Predicted Effects of Mutations in an Antibody Fv against a PC4 C-Terminal Domain Protein

The target was the transcriptional coactivator p15 (PC4) C-terminal domain-containing protein, from a marine sediment metagenome. All structures and binding effects below are computed estimates, not measurements, and would need experimental confirmation.

Target sequence: MEKEKTIDSFDVSDQFRLKLHTGQFRNEERIDLRLYVIKPEGELDIPTKKGINIHSEHLDRLIQMTEKLKNI

Starting antibody Fv, numbered sequentially along each chain: VH: QVQLQQSGPEVVKPGASVKMSCKASGYTFTDYVMHWVRQKPGQGLDWIGYIYPENGIIDYDEKFKGKATLTSDTSTSTAYMELSSLRSEDTAVYYCARDAPFPYLLGHFGYWGQGTLVTVSS VL: DIVMTQSPDSLAVSLGERVTMNCKSSQSLHIGDEDVLTVAWYQQKPGQSPKLLIYWTDELESGVPDRFSGSGSGTDFTLTISSVQAEDVAVYYCQQVGLTFTFGGGTKLEIK

This is the structural model for those sequences.
């Protein structure tokens, strides 16, 4: 049912929120992980250039990569 | 084949209001922020504001607060702008323009309507 | 408010010349440790709607010839056309992208 949605987000500071989105771009399923400038309720958060956008086929690899951080 | 089809030209008297439309096709209307831009005859571009049809969030440039009112109708995939208390200096072409889908608010106005000419004369 | 000032107001060049146009913001936009201000560039020919060329300061829009490029940071941004073609005659607008989406005054390019 949902085509594009925010999967999760959290505040990294008083000014920035990290957001994980999934959705389609040019008929490809994409994952976007990006810093947003936090805006007050009733305003849209503003995307920054700091982020990644990758094809969703890399999801399992991304999970494996991030899991390695638990062992350092 | 993304298209933004704007309503036809308007000739109105000072003090009147006008409401123009921007009908979107070829994409999912609610996934994209819609911006509005003014261009007075022989002049540059003035950003008016945006609406995000997904959740109805709106923002205006300060000089258009109280002058412009943005709305949308998701059932018809149409964005609207109403201009109130029109004066001769409001004579301009008014464009709608679609921002990026993902992430939103990139400042990526990749598709523009053809413009609506509003002429304010006595 | 951040004001975008473009220079020059107009210029005339020969076919094949390299052209650089400037867009200067009245201040940078730092939020925390981040400079979050970027610039988009648009081309407008008489009687037409604007056309996006560059977004995020230096990203080339799909379908735009690679003779167009953007650069800059902080308060100073440029649009470069590496080898001007006849079809490049237009007015070029920069647009600040940050807390607002306001345009510069434009630079008119002509072929002499």
């Amino acid at each position: 049912m949902e085509k594009e949605k925010t999967i999760d987000s959290f505040d990294v500071s008083d000014q920035f929120r990290l957001k994980l989105h999934t959705g389609q771009f040019r008929n490809e399923e994409r994952i976007d992980l990006r810093l947003y400038v936090i805006k007050p309720e009733g305003e849209l958060d503003i995307p920054t250039k700091k982020g990644i956008n990758i094809h969703s086929e890399h999801l399992d690899r991304l999970i494996q990569m991030t899991e390695k951080l638990k062992n350092i | 084949q993304v298209q933004l089809q704007q309503s036809g030209p308007e000739v109105v008297k000072p003090g009147a209001s006008v409401k123009m439309s921007c009908k979107a096709s070829g994409y999912t209307f609610t996934d994209y922020v819609m911006h509005w831009v003014r261009q007075k005859p022989g002049q540059g571009l003035d950003w008016i504001g945006y609406i995000y049809p997904e959740n109805g969030i709106i923002d205006y440039d300060e000089k258009f607060k109280g002058k412009a009112t943005l709305t949308s109708d998701t059932s018809t995939s149409t964005a609207y702008m109403e201009l109130s208390s029109l004066r001769s200096e409001d004579t301009a072409v008014y464009y709608c323009a679609r921002d990026a889908p993902f992430p939103y608010l990139l400042g990526h106005f990749g598709y523009w309507g053809q413009g609506t000419l509003v002429t304010v004369s006595s | 408010d951040i004001v975008m000032t473009q220079s020059p107001d107009s210029l005339a060049v020969s076919l094949g010349e390299r052209v650089t146009m400037n867009c200067k913001s009245s201040q940078s936009l730092h939020i925390g440790d981040e400079d979050v201000l970027t610039v988009a560039w648009y081309q407008q020919k008489p009687g037409q709607s604007p056309k996006l060329l560059i977004y995020w300061t230096d990203e080339l829009e799909s379908g735009v010839p690679d003779r167009f490029s953007g650069s800059g940071s902080g308060t100073d941004f440029t649009l470069t056309i590496s080898s001007v073609q006849a079809e490049d005659v237009a007015v070029y607008y920069c647009q600040q992208v940050g807390l607002t989406f306001t345009f510069g005054g434009g630079t008119k390019l002509e072929i002499k």

Trial 1. The mutations were heavy Y50W and light S62G. Heavy Y50, in CDR-H2, rested against target L44, a loop residue; light S62, in CDR-L2, only grazed target R26. The pair was predicted to leave the binder's hold on the target looser than in the starting design, which remained the current lead. Heavy W50 still met L44, and light G62 still grazed R26. Elsewhere, heavy P103 gained contact with target Y36 and light T38 with target K49, while heavy I57 lost L44. That lost nonpolar contact may have contributed, but the contacts do not clearly explain the result.

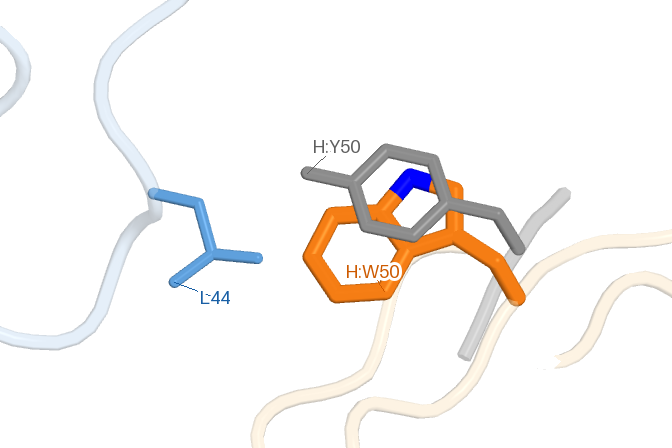
Close-up of heavy Y50W, with the old side chain in gray, the new one in orange and target residue L44 in blue. Only one of the repeated predictions is pictured each time, with dashes for its possible hydrogen bonds; only those that persist from model to model count as bonds in the text.

Trial 2. Four mutations were combined: heavy D31W, I57L and F102L, and light W56T. Heavy D31 (CDR-H1) lay loosely near target K3. Heavy I57 (CDR-H2) touched target G42, E43 and L44, and heavy F102 (CDR-H3) spread over E4, H21, T22, G23, R30 and D32. Light W56 (CDR-L2) lay against R34 and K49, with a backbone hydrogen bond to K49. On the matter of this set, binding was predicted to suffer, and the current lead stood. The pose shifted. Heavy W31 gained M1, E2 and K3, and heavy L57 kept G42 and L44, but heavy L102 retained only a loose contact with E4 and light T56 had no lasting contact. Losing the broad tryptophan surface at light 56 probably hurt, although the four effects cannot be separated.

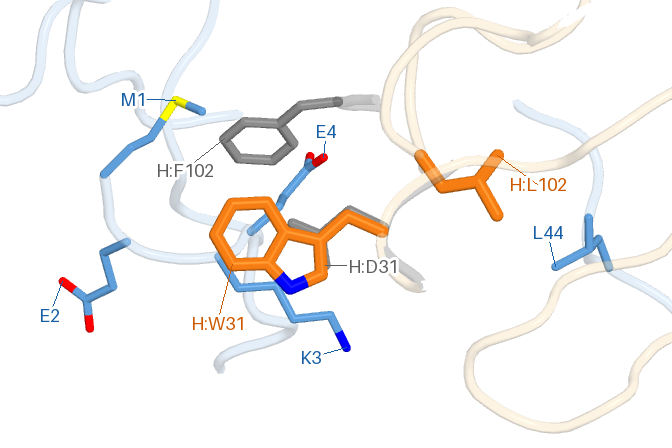
Close-up of heavy F102L and D31W, with the old binder laid onto the new pose and target residues M1, E2, K3, E4 and L44 drawn.

Trial 3. The mutations were heavy T28S and F102P. Heavy T28, in CDR-H1, had no lasting target contact, whereas heavy F102 had the wide set of contacts described in trial 2. Predicted binding affinity following the two mutations turned out about unchanged, and the current lead was kept. Heavy S28 also made no lasting contact, and heavy P102 retained only E4. The side chain of heavy Y50 gained a hydrogen bond to the backbone of target L44, while light I31 lost target Q15 and V37. The similar result suggests that much of the phenylalanine's broad contact was dispensable, at least with proline in its place.

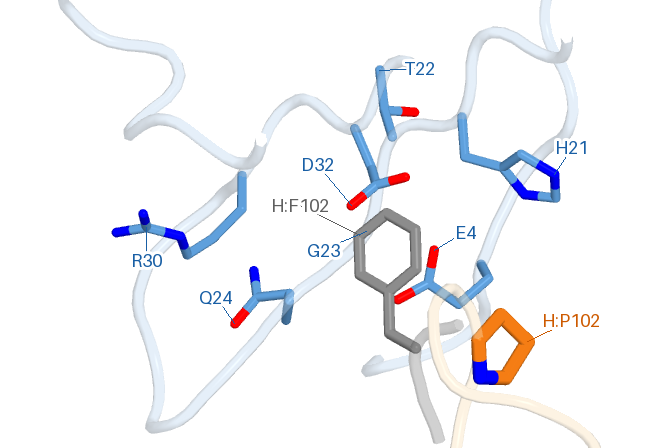
Close-up of heavy F102P, with target residues E4, H21, T22, G23, Q24, R30 and D32 drawn.

Trial 4. The mutations were heavy Y50R and L105I. Heavy Y50 rested on target L44, and heavy L105, in CDR-H3, on target P47. For this variant, target affinity was predicted to be lower than that of the current lead, which was retained. The model did not settle on a reliable arrangement, so the new contacts are unknown. A charged arginine is plausibly a poor partner for nonpolar L44, but the part played by heavy I105 remains open.

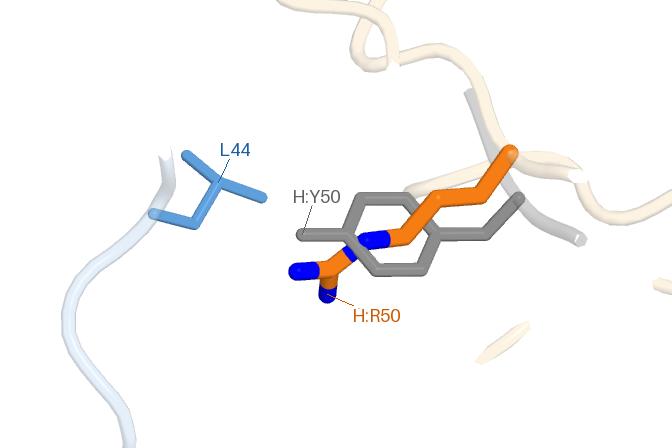
Close-up of heavy Y50R, with target residue L44 drawn.

Trial 5. The mutations were heavy Y50L and F102S. As before, heavy Y50 met target L44, and heavy F102 covered E4, H21, T22, G23, R30 and D32. The predicted hold on the target was looser than that of the current lead, which did not change. Heavy L50 only skimmed L44, and heavy S102 kept no more than a slight contact with E4. Light T38 gained K49, and heavy D59 came close to target E43, which carries the same charge. The smaller side chains probably gave up too much contact between them.

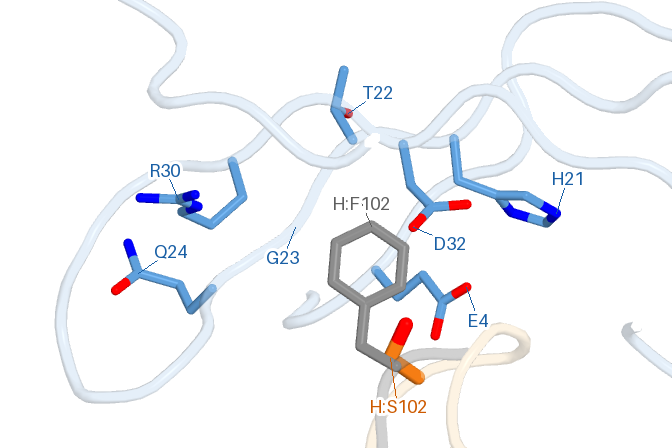
Close-up of heavy F102S, with target residues E4, H21, T22, G23, Q24, R30 and D32 drawn.

Trial 6. The mutations were heavy V33Y and F102M, with light E34P and D58N. Heavy V33 (CDR-H1) sat loosely by target L44, and heavy F102 had its wide contact. Light E34 (CDR-L1) touched target F16 and K50 and formed a salt bridge with K50; light D58 (CDR-L2) formed another with K49. On the matter of this set, binding was predicted to suffer badly, and the current lead remained in place. No dependable pose emerged, so the new contacts cannot be described. Removing two negative charges that faced lysines is a likely contributor.

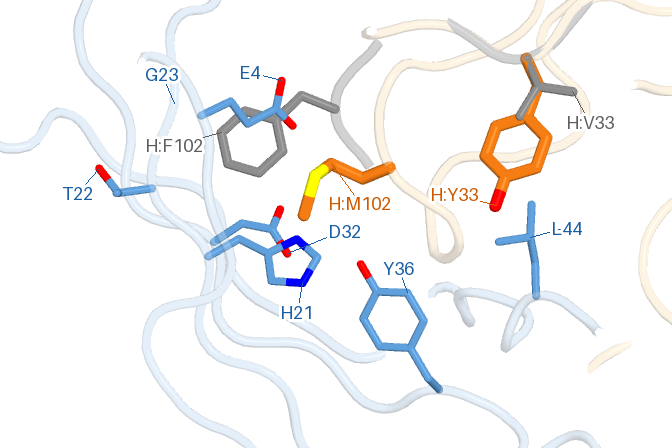
Close-up of heavy F102M and V33Y, with the variant laid onto the earlier design's pose and target residues E4, H21, T22, G23, D32, Y36 and L44 drawn.

Trial 7. The mutations were heavy P103L and Y104M, neighbors in CDR-H3. Heavy P103 lay loosely near target D32, R34, Y36 and P47, while heavy Y104 rested on L44. Predicted binding affinity was about the same, and neither mutation was carried forward. Heavy L103 made firmer contact with D32, R34 and P47 and added a backbone hydrogen bond to E4. Heavy M104 lost L44 and kept only weak contact with E4 and P47. The gains at 103 may have offset the losses at 104.

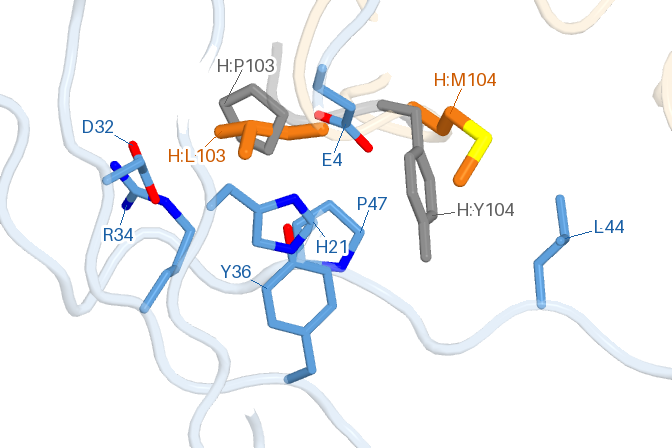
Close-up of heavy P103L and Y104M, with target residues E4, H21, D32, R34, Y36, L44 and P47 drawn.

Trial 8. The mutations were light I31L and E61D. Light I31, in CDR-L1, touched target Q15, F16 and V37; light E61, in CDR-L2, had no lasting contact. For this variant, target affinity was predicted to be higher than that of the current lead, and both mutations were carried forward. Light L31 settled against F16 and L35, while light D61 still touched nothing. The side chain of heavy Y50 gained a hydrogen bond to the backbone of L44. Heavy D59 moved against E43 despite their like charges, heavy I57 lost G42, and light E34 lost F16. Leucine's fit between two nonpolar target residues may have helped, though neither mutation was tested alone.

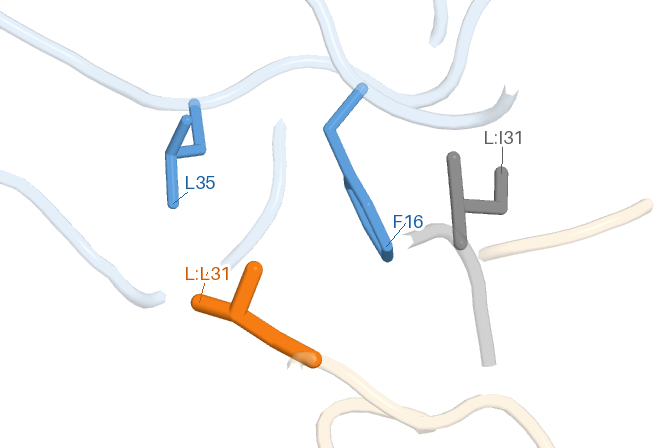
Close-up of light I31L, with the old binder laid onto the new pose and target residues F16 and L35 drawn.

Trial 9. The mutations were heavy V33M and light L31V. Heavy V33 lay loosely near target L44, and light L31 touched F16 and L35. Together they were predicted to loosen the hold on the target, and the trial 8 design stayed the current lead. The pose shifted. Heavy M33 gained firm contact with L44, and light V31 met Q15, F16 and V37 but not L35. The hydrogen bond from heavy Y50 to the backbone of L44 disappeared, as did a salt bridge between heavy E54 and target K3. Those two lost polar links are a likely reason.

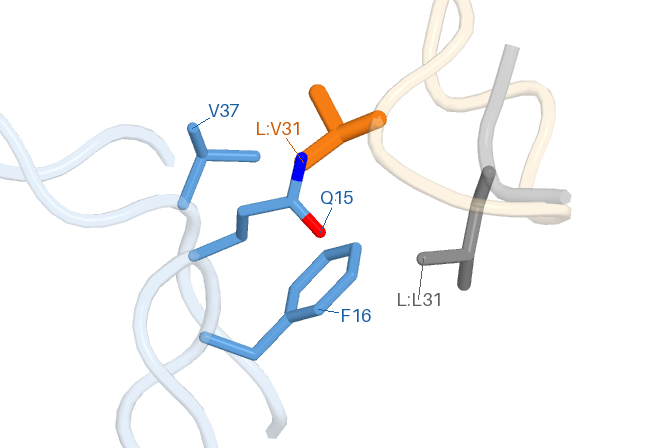
Close-up of light L31V, with the old binder laid onto the new pose and target residues Q15, F16 and V37 drawn.

Trial 10. The mutations were heavy F102P and L106F, both in CDR-H3. In the current lead, heavy F102 touched target E4 and H21, and heavy L106 touched L44, I46 and P47. On the matter of this pair, binding was predicted to improve, and both were carried forward. Heavy P102 now met F25, a strand residue, while heavy F106 kept the same three partners as leucine. Heavy Y104 gained N53, and light W56 lost T48. The larger aromatic side chain at 106 may suit this mostly nonpolar patch, but the trial does not separate it from the proline.

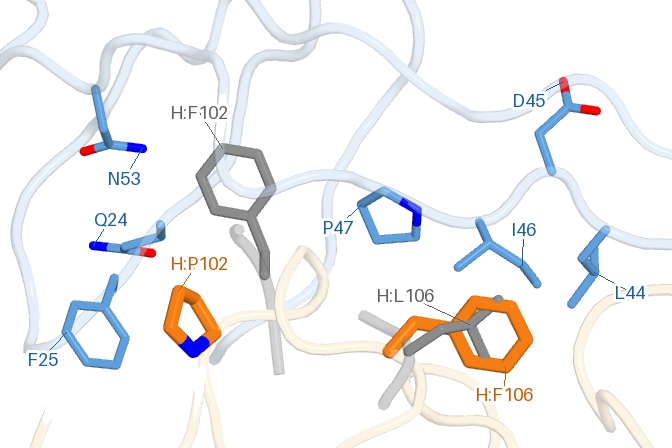
Close-up of heavy L106F and F102P, with target residues Q24, F25, L44, D45, I46, P47 and N53 drawn.

Trial 11. The mutations were heavy I58F and light H30S. Heavy I58, in CDR-H2, only brushed target G42, and light H30, in CDR-L1, brushed Q15 and F16. Predicted binding affinity was about unchanged, so the trial 10 design was kept. Heavy F58 lay loosely near G42 and E43, light S30 stayed loosely near Q15 and F16, and light V36 gained T48. Both positions made only marginal contact before and after, which fits the small effect.

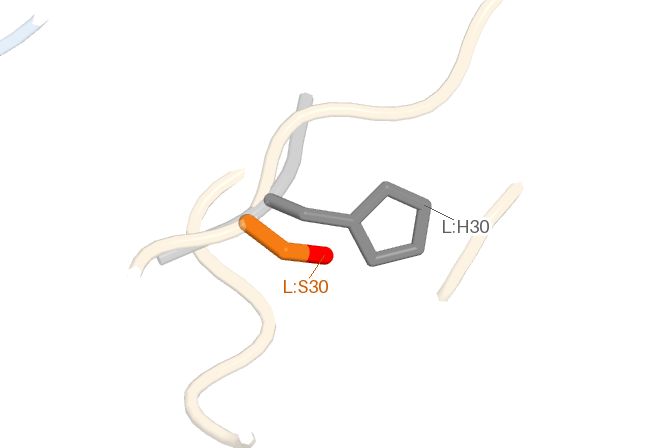
Close-up of light H30S, where no target residue is close enough to be drawn.

Trial 12. The mutations were heavy I57A, I58F and Y104Q, with light G98S. Heavy I57 touched target E43 and L44, heavy I58 brushed G42, and heavy Y104 lay on D32, R34 and N53. Light G98, in CDR-L3, sat loosely near V37 and I46. For this variant, target affinity was predicted to be higher than that of the current lead, and all four mutations were carried forward. Heavy A57 kept L44, and heavy F58 formed a backbone-to-backbone hydrogen bond with G42. Heavy Q104 gave up N53 but gained a hydrogen bond to D32, while light S98 kept its loose contacts. Polar glutamine may suit charged D32, but no single mutation can be credited.

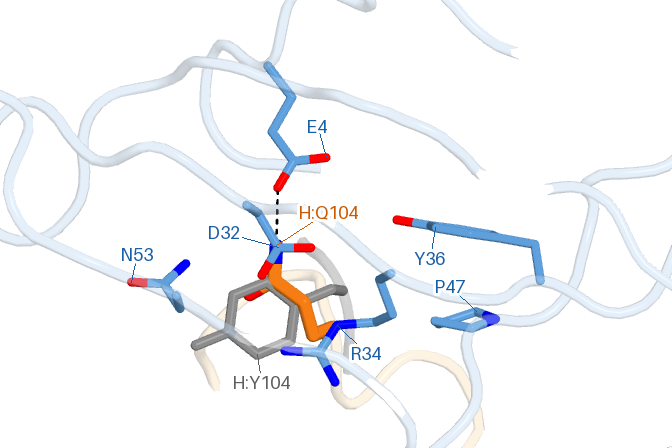
Close-up of heavy Y104Q, with target residues E4, D32, R34, Y36, P47 and N53 drawn.

Trial 13. The mutations were heavy D31N and light L29R. Heavy D31 shared a backbone-to-backbone hydrogen bond with target M1 and touched E2; light L29, in CDR-L1, rested on F16. The predicted hold was looser than that of the trial 12 design, which remained the current lead. Heavy N31 moved to K3, and light R29 found no lasting partner. Light G32 gained a backbone hydrogen bond to Q15, but light L99 lost its own to K39, and heavy F106 lost L44. Charged arginine was probably a poor replacement for leucine beside F16.

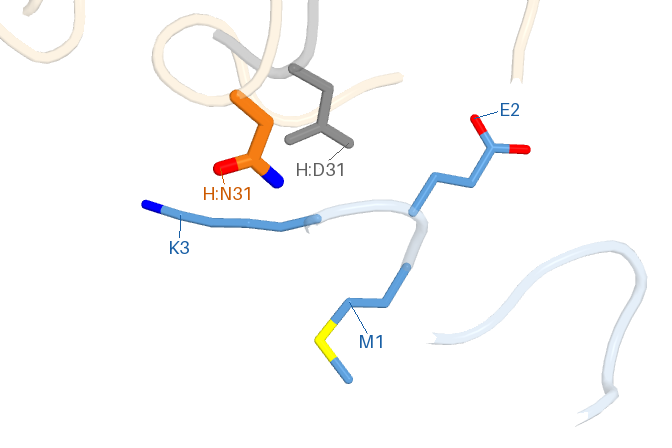
Close-up of heavy D31N, with target residues M1, E2 and K3 drawn.

Trial 14. The mutations were heavy Q104R and light D58W. Heavy Q104 was hydrogen-bonded to target D32 and touched R34, while light D58 held a salt bridge with K49. On the matter of this pair, binding was predicted to suffer greatly, and neither was kept. Heavy R104 lay against R34 and N53, and light W58 touched K49 without the salt bridge. Heavy P101 also lost F25, and light W56 lost its backbone hydrogen bond to K49. Repulsion between heavy R104 and target R34, both positively charged, is a likely contributor.

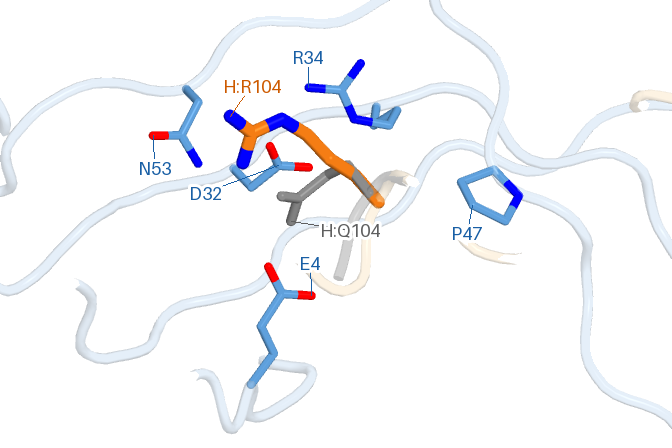
Close-up of heavy Q104R, with target residues E4, D32, R34, P47 and N53 drawn.

Trial 15. The mutations were heavy Q104F and light L29F. Heavy Q104 had its hydrogen bond to target D32 and its contact with R34, and light L29 rested on F16. Predicted binding affinity turned out lower, and the current lead was unchanged. Heavy F104 touched D32, R34 and N53, and light F29 touched F16 and V37, so contact widened at both sites. However, the hydrogen bond to D32 was gone, as was one from heavy Y32 to E2. Phenylalanine's side chain cannot form the former, a plausible cost.

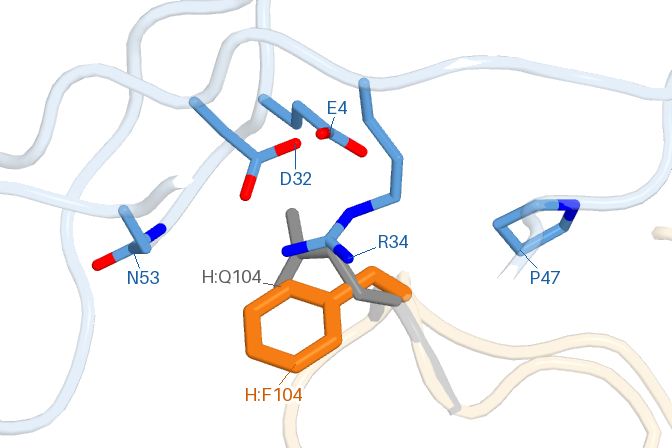
Close-up of heavy Q104F, with target residues E4, D32, R34, P47 and N53 drawn.

Trial 16. The mutations were heavy F58V and light D58P. Heavy F58 shared a backbone-to-backbone hydrogen bond with target G42, and light D58 held its salt bridge with K49. For this variant, target affinity was predicted to be lower than that of the current lead, which was retained. Heavy V58 kept the bond to G42, but light P58 only grazed K49. Loss of the salt bridge is the likelier cause, since proline carries no side-chain charge.

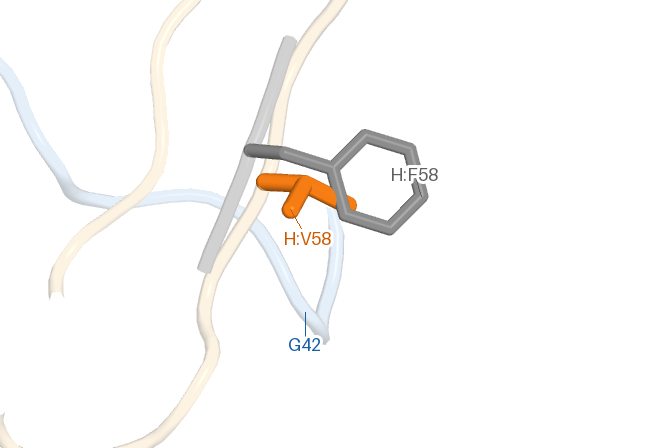
Close-up of heavy F58V, with target residue G42 drawn.

Trial 17. The mutations were heavy F106L, with light L29T, L31R and S98R. Heavy F106 touched target M1, L44, I46 and P47; light L29 met F16, light L31 met F16 and L35, and light S98 lay loosely near V37 and I46. The set was predicted to leave the hold on the target much looser, and none of it was kept. Heavy L106 retained only I46 and P47, light T29 had no lasting contact, light R31 moved to Q15, and light R98 rested on V37. Heavy Y32 also lost its hydrogen bond to E2. Polar or charged side chains at light 29 and 31 probably cost nonpolar contact.

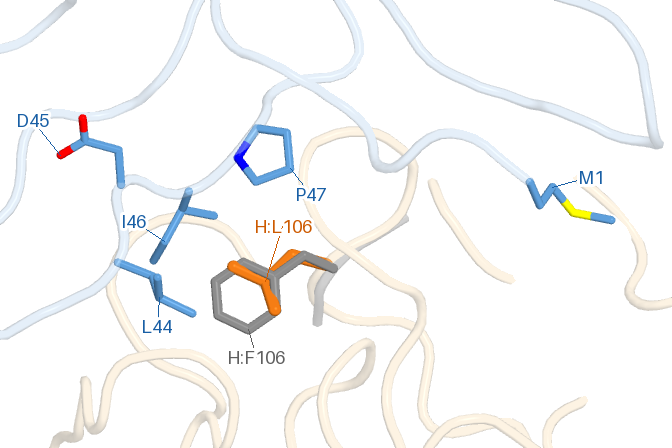
Close-up of heavy F106L, with target residues M1, L44, D45, I46 and P47 drawn.

The best design overall was that of trial 12, predicted to bind far better than the starting design. It carried heavy I57A, I58F, F102P, Y104Q and L106F, and light I31L, E61D and G98S.

Final antibody Fv: VH: QVQLQQSGPEVVKPGASVKMSCKASGYTFTDYVMHWVRQKPGQGLDWIGYIYPENGAFDYDEKFKGKATLTSDTSTSTAYMELSSLRSEDTAVYYCARDAPPPQLFGHFGYWGQGTLVTVSS VL: DIVMTQSPDSLAVSLGERVTMNCKSSQSLHLGDEDVLTVAWYQQKPGQSPKLLIYWTDELDSGVPDRFSGSGSGTDFTLTISSVQAEDVAVYYCQQVSLTFTFGGGTKLEIK

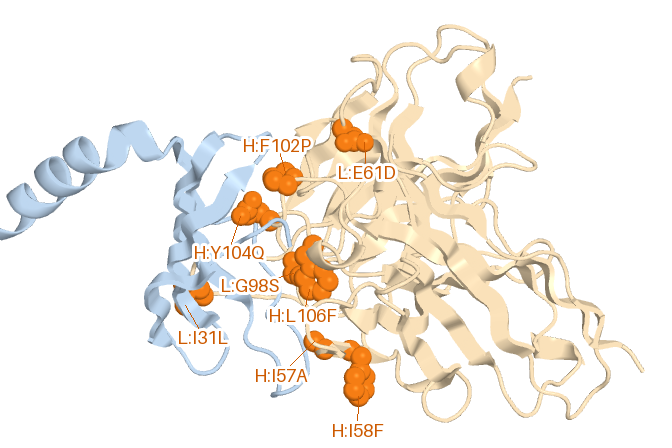
The whole final complex, with the target in pale blue, the binder in pale orange and the side chains that differ from the start shown as orange spheres.

What this target wants from a binder

Every trial combined mutations, so these lessons are what the predictions favor, not isolated effects. Around target L44, I46 and P47, they favor tyrosine at heavy 50 and a large aromatic side chain at heavy 106. Tryptophan, arginine and leucine at heavy 50 all appeared in weaker variants. Alanine at heavy 57 was compatible with the best design.

Near target D32 and R34, heavy 104 appears to want a polar, uncharged side chain such as glutamine; arginine and phenylalanine there both accompanied losses. Proline at heavy 102 was tolerated in one trial and part of a gain in another, whereas leucine, serine and methionine appeared only in weaker variants.

On the light chain, leucine at 29 and 31 suits the nonpolar surface around target F16 and L35, and arginine at either position is best avoided. Target K49 and K50 favor negative charge opposite them: aspartate at light 58 and glutamate at light 34. Asparagine, tryptophan and proline at light 58 all came with predicted losses. Light W56, beside R34 and K49, also looks worth keeping, though its replacement was tried only once, among other mutations.